Researcher: The target is a bacterial dinitrogenase iron-molybdenum cofactor biosynthesis domain-containing protein.

Target sequence: MIIGICAKETGLNSPVADRFGRAECYVLFDTETKEARTIENTAKNSASGAGGRAVRLLDENGVSVTLAPELGPKAMDAIKAFEISAYSYGESKTVKEALENYEAGKLEEFKTNSTESHHGLRRV

Starting minibinder: SMEYAMELVEKFRHYHGKAIYYLRIVKMLDAMKAPNEIFNEYARKHMHVKNLAEFYRNEYEDFMAAQ

The predicted pose of the binder on its target:
């Protein structure tokens, strides 16, 4: 699976970013190959909708889990729509620390608004 | 840009079409009294593509409002 982490610069030693949708870039870590790559955040200078655009960018790059400092309502809606799991990196200072804390189960998941997801389901 | 707006409309149309398709399957499974597990599988597929269609519609509206 691919984990996307908000970053200020290239690589695992980058500081984590302070914002999700306006981060300078994202570090993408492949948990199967143990390789990382960095993509530019093409949404960072958007007049509006940076959070939603950023989630779409992550989805296009195969991201299924993101580590972020915070998520606004538009980013949360997009997280739900694209079925991405999002975690707060909390006190982590670098991308590598955030990844290590995620793997250790120390990061808290951002809750999605899920009442509508049960509307059309039957009991099993 | 206009190119971005057209892309959003294209994505909306794509997922909206899938939503109609999956809704037809959900209605057929309901009429057949299919097992709940199979019904819920397609109901989740329908909800997923419906949420994506709504995302792209909302993104289009927000983009156009900011022009």
């Amino acid at each position: 699976m691919i984990i996307g982490i908000c970053a200020k610069e290239t690589g695992l030693n980058s500081p984590v970013a302070d914002r999700f949708g306006r981060a300078e870039c994202y570090v993408l870590f492949d948990t199967e190959t143990k390789e990382a790559r960095t993509i530019e955040n093409t949404a960072k200078n958007s007049a509006s909708g940076a959070g939603g655009r950023a989630v779409r960018l992550l989805d296009e790059n195969g991201v299924s889990v993101t580590l972020a400092p915070e998520l606004g309502p538009k980013a949360m809606d997009a997280i739900k729509a694209f079925e991405i799991s999002a975690y707060s990196y909390g006190e982590s200072k670098t991308v590598k620390e955030a990844l290590e804390n995620y793997e250790a189960g120390k990061l808290e998941e951002f809750k999605t608004n899920s009442t509508e997801s049960h509307h059309g389901l039957r009991r099993v | 840009s206009m190119e971005y707006a057209m892309e959003l409309v294209e994505k909306f149309r794509h997922y909206h079409g899938k939503a109609i398709y999956y809704l037809r399957i959900v209605k057929m499974l309901d009429a057949m009294k299919a097992p709940n597990e199979i019904f819920n599988e397609y109901a989740r597929k329908h909800m997923h593509v419906k949420n994506l269609a709504e995302f792209y519609r909302n993104e289009y509206e927000d983009f156009m409002a900011a022009q």

Modeller: All structures and effects on binding described here are computed predictions, not laboratory measurements.

Researcher: The first mutant carries N36D, I38L, N51R and L52I. Binder Asn36 hydrogen-bonds to target Arg122 and the Arg123 backbone, while Ile38 has no steady partner. Asn51 and Leu52 touch target Ala81, and Leu52 also meets Phe82.

Modeller: This set is expected to reduce affinity greatly, so the starting design remains the template. No reliable pose emerges, and no single mutation can be blamed.

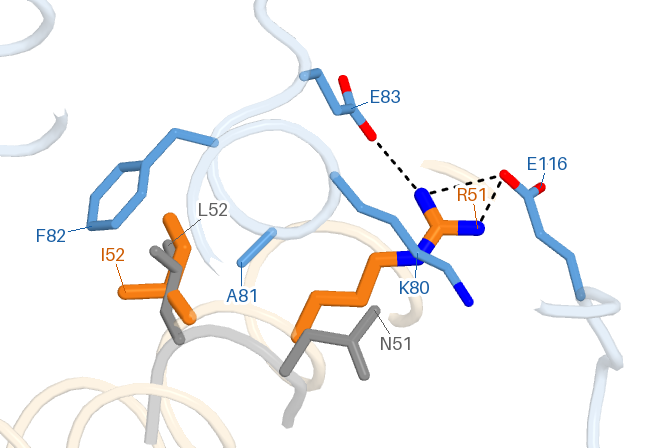
N51R and L52I near target Ala81, Phe82 and Glu83, with old side chains gray, new ones orange and target residues blue. Here and below, any dashes link polar atoms that lie close in one sampled model; the text counts only contacts that most of the models share.

Researcher: What about E7G, P35W, N40R and F55S? Glu7 pairs with target Arg56, Pro35 grazes Arg122, Asn40 holds Leu121 and Arg122, and Phe55 rests on the target's Gly52, Ala78 and Phe82.

Modeller: They are computed to be highly unfavorable. The binder has no dependable placement, plausibly because a salt bridge and aromatic packing disappear together.

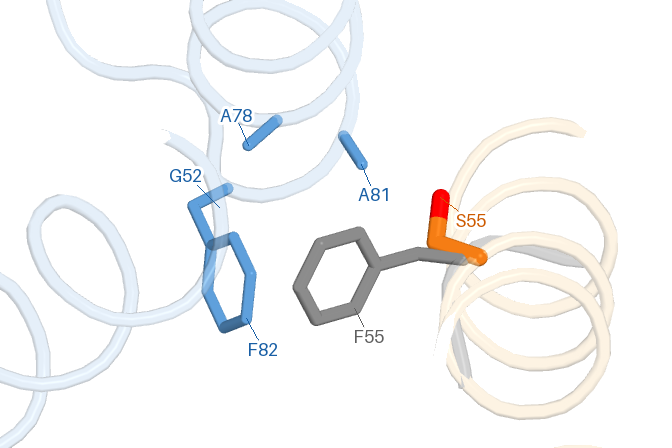
F55S laid onto the template's pose, near target Gly52, Ala78 and Phe82.

Researcher: And E37R, F39S, N40S and F55L? Glu37 brushes target Val124, Phe39 and Asn40 lie against Arg122, and Phe55 covers the target's Ala78 and Phe82 patch.

Modeller: Expected affinity falls sharply, with no trustworthy pose. Smaller side chains may weaken the hold on both target regions at once.

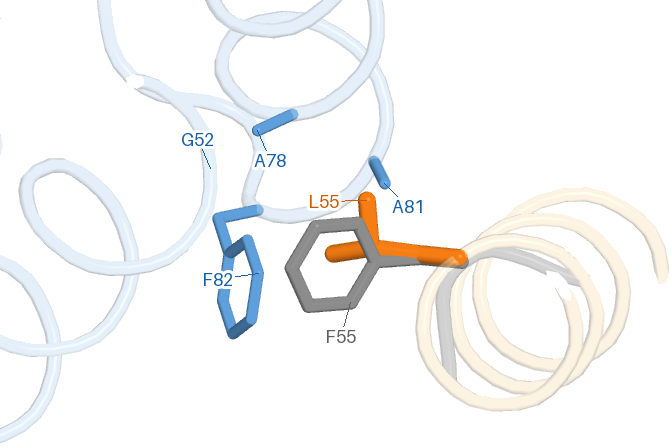
F55L laid onto the template's pose, beside target Ala78, Ala81 and Phe82.

Researcher: How do N36D and F63I fare? Asn36 bonds to target Arg122 and Arg123, whereas Phe63 makes no lasting contact.

Modeller: The pair is computed to be unfavorable. Asp36 forms a salt bridge with target Arg122 but loses the Arg123 backbone bond, and Ile63 just reaches Arg53. Aspartate cannot donate a hydrogen bond as asparagine does, which may outweigh its helpful charge.

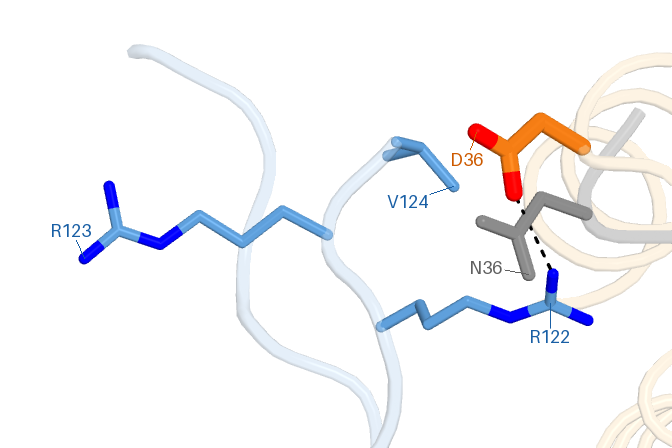
N36D beside target Arg122, Arg123 and Val124.

Researcher: Next come P35Q, in the binder loop that skims target Arg122, and F55I, on the second helix facing target Gly52, Ala78 and Phe82.

Modeller: These are expected to reduce affinity severely, and the pose becomes uncertain. Branched isoleucine may substitute poorly for a flat ring, though the loop mutation could also contribute.

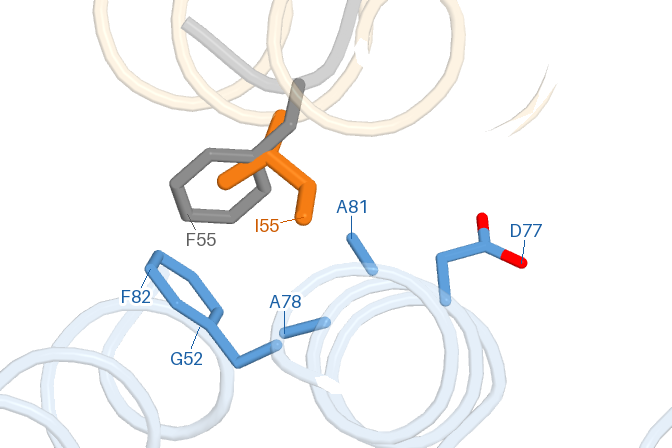
F55I near target Gly52, Ala78 and Phe82.

Researcher: What does F55Y do alone, on that same patch?

Modeller: It is expected to enhance affinity, and this mutant becomes the template. Tyr55 keeps the ring's packing, reaches target Arg56 and hydrogen-bonds to the Gly52 backbone. Target Arg53 trades binder Tyr4 for a salt bridge with Glu59. Adding a hydroxyl without sacrificing the ring probably helps.

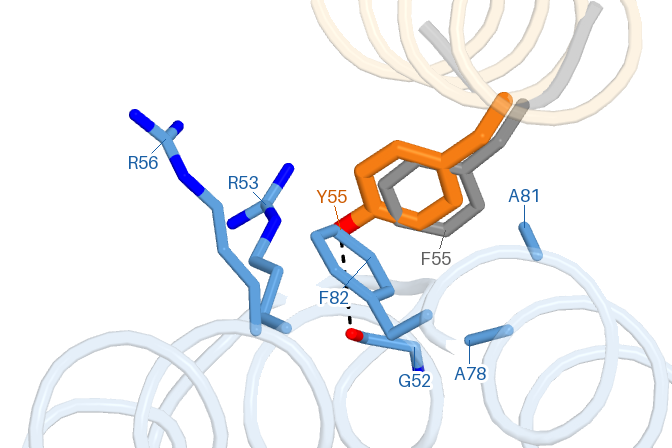
F55Y among target Gly52, Arg56, Ala78 and Phe82.

Researcher: Consider E7Y and N51R. Glu7 bridges to target Arg56 but sits near the like-charged Glu60, and Asn51 leans on target Ala81.

Modeller: Together they are computed to be strongly unfavorable. Losing the salt bridge may matter, but there is no reliable pose to confirm it.

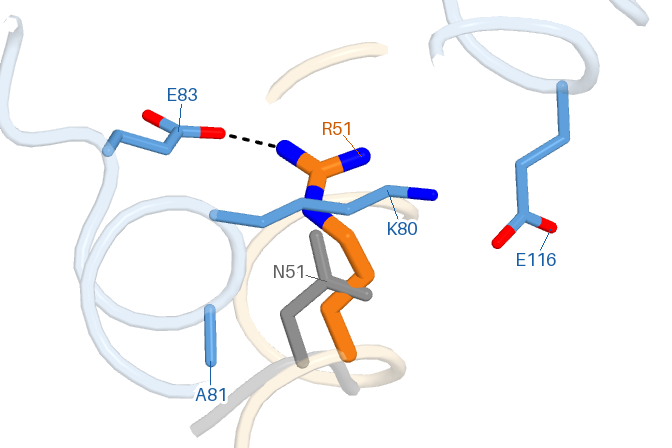
N51R near target Lys80, Ala81 and Glu83.

Researcher: What of F39Y and L52I? Phe39 contacts target Arg122, and Leu52 spans target Ala81 and Phe82.

Modeller: This mutant is expected to reduce affinity. Tyr39 still meets Arg122, but Ile52 retains only Phe82, and Asn51 also leaves Ala81. Looser packing there is a possible cause.

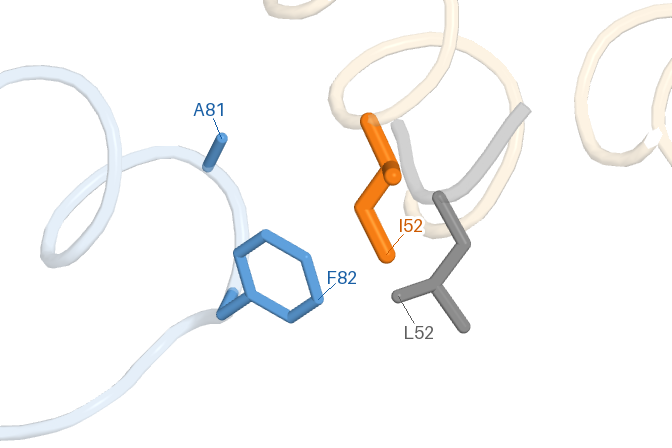
L52I beside target Ala81 and Phe82.

Researcher: Now N40D, A43L, Y55F and D62E. Asn40 bonds to the target's Arg122 backbone, Ala43 grazes Gly120 and Leu121, Tyr55 bonds to Gly52, and Asp62 pairs with target Lys74.

Modeller: The computed result is very unfavorable, with no convincing placement. Removing two hydrogen-bond donors could contribute, as could crowding by leucine.

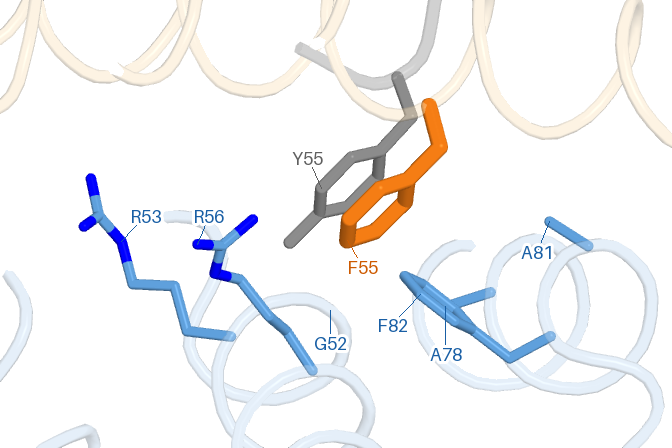
Y55F near target Gly52, Arg56 and Phe82.

Researcher: And K11E with E61N? Binder Lys11 sits close to target Arg56, another positive charge, while Glu61 has no regular partner.

Modeller: They are computed to be favorable, and both enter the template. Glu11 forms a salt bridge with Arg56, and Asn61 stays off the target. Turning repulsion into attraction is the likely reason, although K11E is not isolated. Binder Tyr4 gains packing on Ser48, Gly49 and Arg53, while Tyr55 loses its Gly52 bond, so that bond seems dispensable.

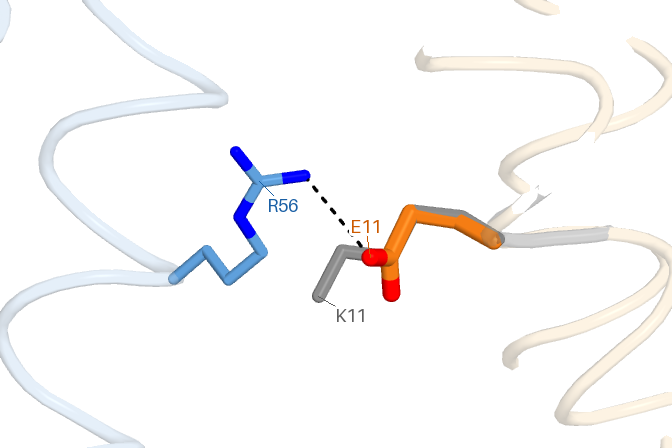
K11E beside target Arg56, with the old binder laid onto the new pose.

Researcher: Take E7F, A34L, F39I and L52E. Glu7 now pairs with target Arg53 and Arg56, Ala34 lacks a steady contact, Phe39 meets target Arg122, and Leu52 covers Ala81 and Phe82.

Modeller: A large reduction in affinity is expected, and the pose is unresolved. Among several possible costs, Glu52 would put a charge against a nonpolar surface.

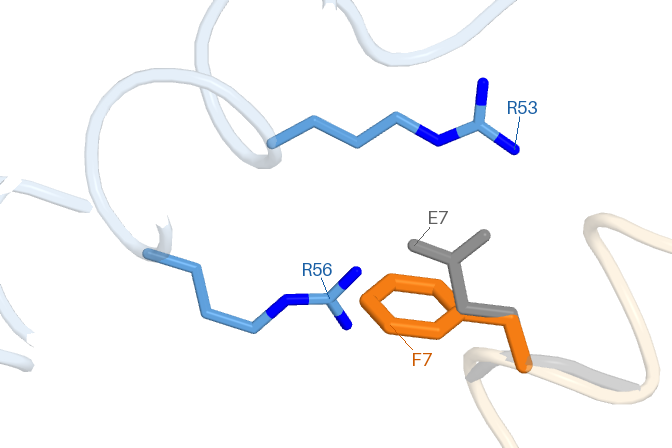
E7F laid onto the template's pose, near target Arg53 and Arg56.

Researcher: What about H14F and K50L? Neither original residue consistently touches the target.

Modeller: The pair is computed to be unfavorable. Neither replacement engages the target either, so the contacts do not explain this.

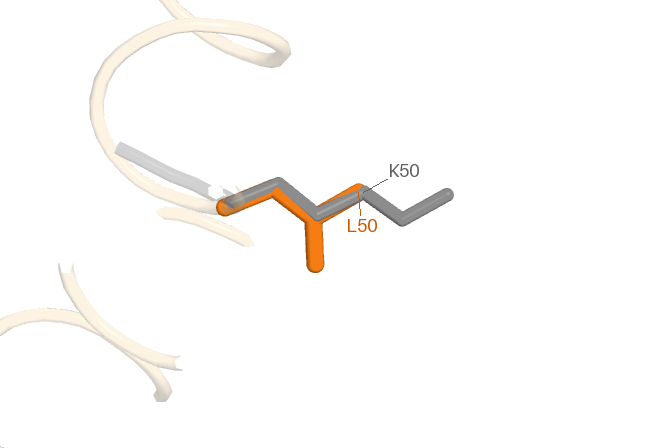
K50L, with no target residue near enough to draw.

Researcher: And L52I by itself, where leucine touches target Ala81 and Phe82?

Modeller: It is expected to reduce affinity. Ile52 keeps Phe82 but loses Ala81, suggesting that branching nearer the backbone fits this spot less well.

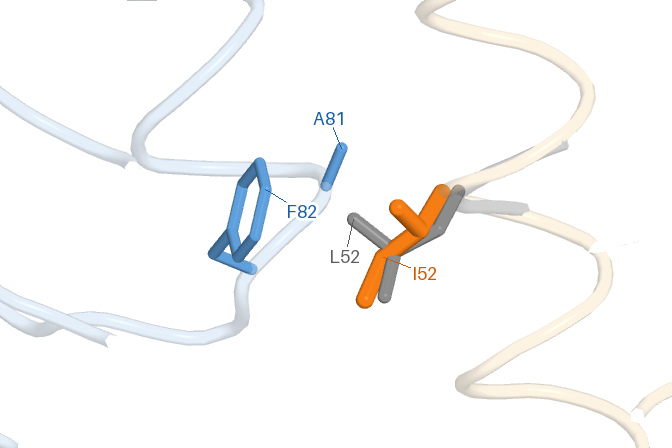
L52I with target Ala81 and Phe82.

Researcher: Another mutant combines E7Y, Y15F, N51R and L52I. Glu7 bridges to target Arg53 and Arg56. Tyr15 skims target Phe82, Asn51 skims Ala81, and Leu52 rests on both.

Modeller: This combination is expected to enhance affinity, and all four join the template. Tyr7 lies against target Arg53, Phe15 against Arg56 and Phe82, and Ile52 against Phe82. Arg51 covers target Ala81 and pairs with Glu83, perhaps compensating for Ile52. E7Y and N51R fare badly on an earlier template, so context appears to matter: Glu11 now supplies a charge partner for Arg56, which may free position 7.

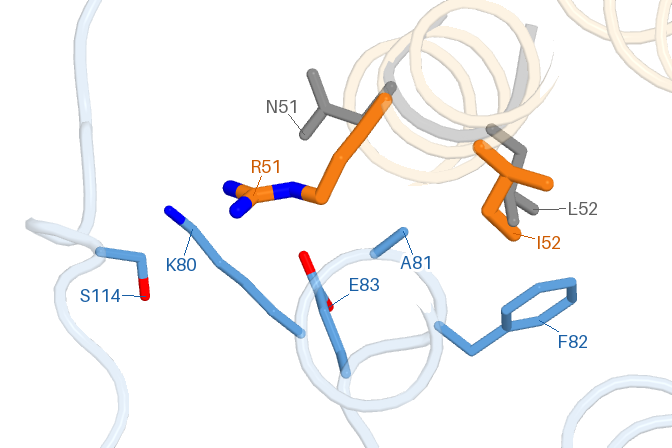
N51R and L52I near target Ala81, Phe82 and Glu83.

Researcher: What happens with D30Y? Binder Asp30 forms a salt bridge with target Arg122.

Modeller: That is computed to be unfavorable. Tyr30 finds no stable contact, the binder shifts, and Asn36 stops packing against Arg122. The salt bridge probably helps position this end.

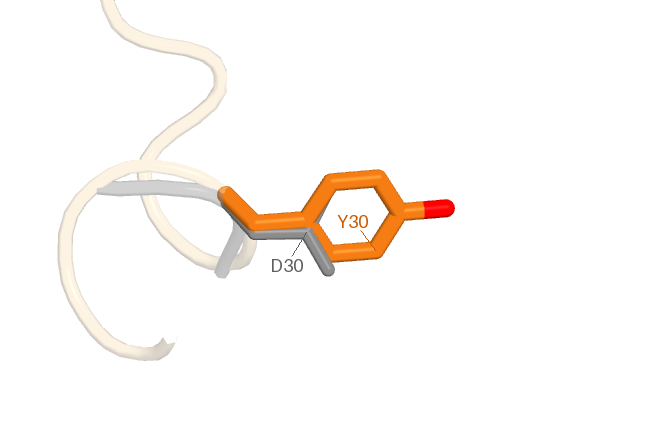
D30Y with the old binder laid onto the new pose and no target residue near enough to draw.

Researcher: How about F15Y and N36D? Phe15 touches target Arg56 and Phe82, and Asn36 holds target Arg122 and the Arg123 backbone.

Modeller: They are expected to reduce affinity substantially. Tyr15 keeps Phe82 and hydrogen-bonds to Arg56, but Asp36 disengages, and binder Asp30 and Phe39 lose Arg122. That points toward N36D loosening the grip on the target's tail, without clearing F15Y.

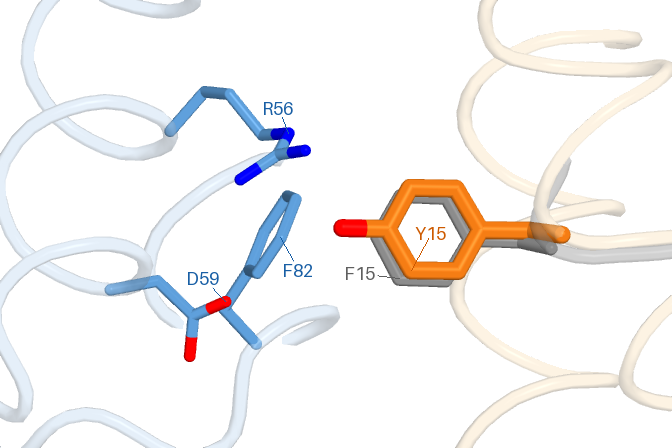
F15Y near target Arg56, Asp59 and Phe82.

Researcher: And Y7E, E11K, F39Y and Y55F? Tyr7 meets target Arg53, Glu11 pairs with Arg56, Phe39 touches Arg122, and Tyr55 covers the target's Asp77, Ala78, Ala81 and Phe82.

Modeller: The set is computed to be highly unfavorable and has no credible pose. Restoring a positive charge beside Arg56 is one plausible cause.

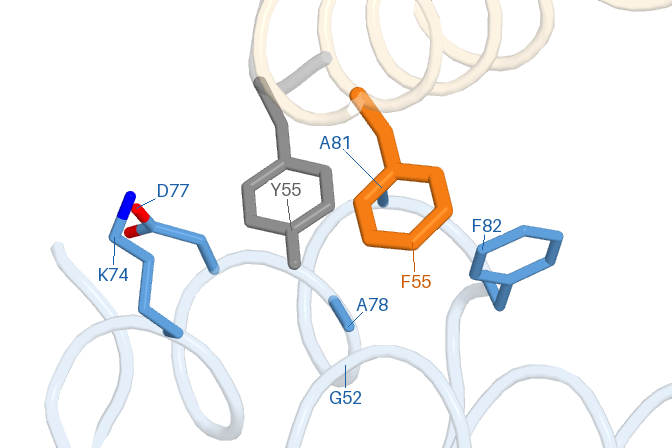
Y55F near target Asp77, Ala78, Ala81 and Phe82.

Researcher: Which design is best overall?

Modeller: The template carrying E7Y, K11E, Y15F, N51R, L52I, F55Y and E61N. It is expected to enhance affinity greatly over the start, and its interface is predicted with confidence.

Final sequence: SMEYAMYLVEEFRHFHGKAIYYLRIVKMLDAMKAPNEIFNEYARKHMHVKRIAEYYRNEYNDFMAAQ

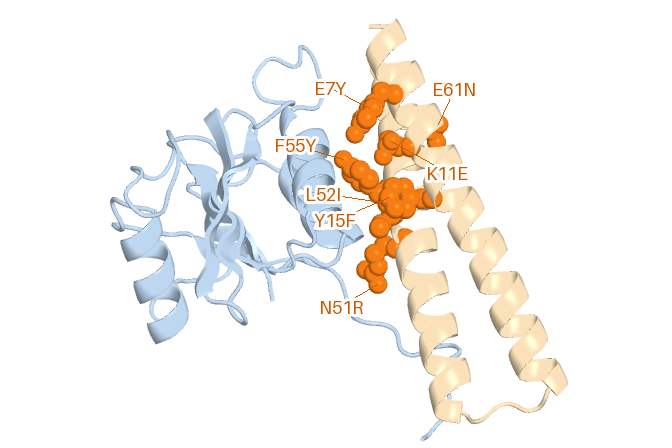
The final complex, with the target pale blue, the binder pale orange and side chains that differ from the start as orange spheres.

Researcher: What does this target want from a binder?

Modeller: The predictions favor nonpolar cover for target Ala78, Ala81 and Phe82, supplied by binder Phe15, Tyr55, Tyr56 and an aliphatic residue at 52. Tyrosine at 55 is the one gain shown in isolation, and leucine beats isoleucine at 52 when compared alone.

Around that patch, they favor complementary charges: binder Glu11 for target Arg56, Arg51 for Glu83, and Glu59 and Asp62 for Lys74. Binder Tyr4 and Tyr7 rest on target Arg53, though Tyr7 and Arg51 are supported only in combination with other mutations. The target's tail, around Leu121 to Arg123, is held by an acid at binder position 30, amides at 36 and 40, and phenylalanine at 39.

They argue against losing the acid at 30 and, on evidence from combined mutations, against aspartate at 36, lysine at 11, a charge at 52 and nonaromatic residues at 55.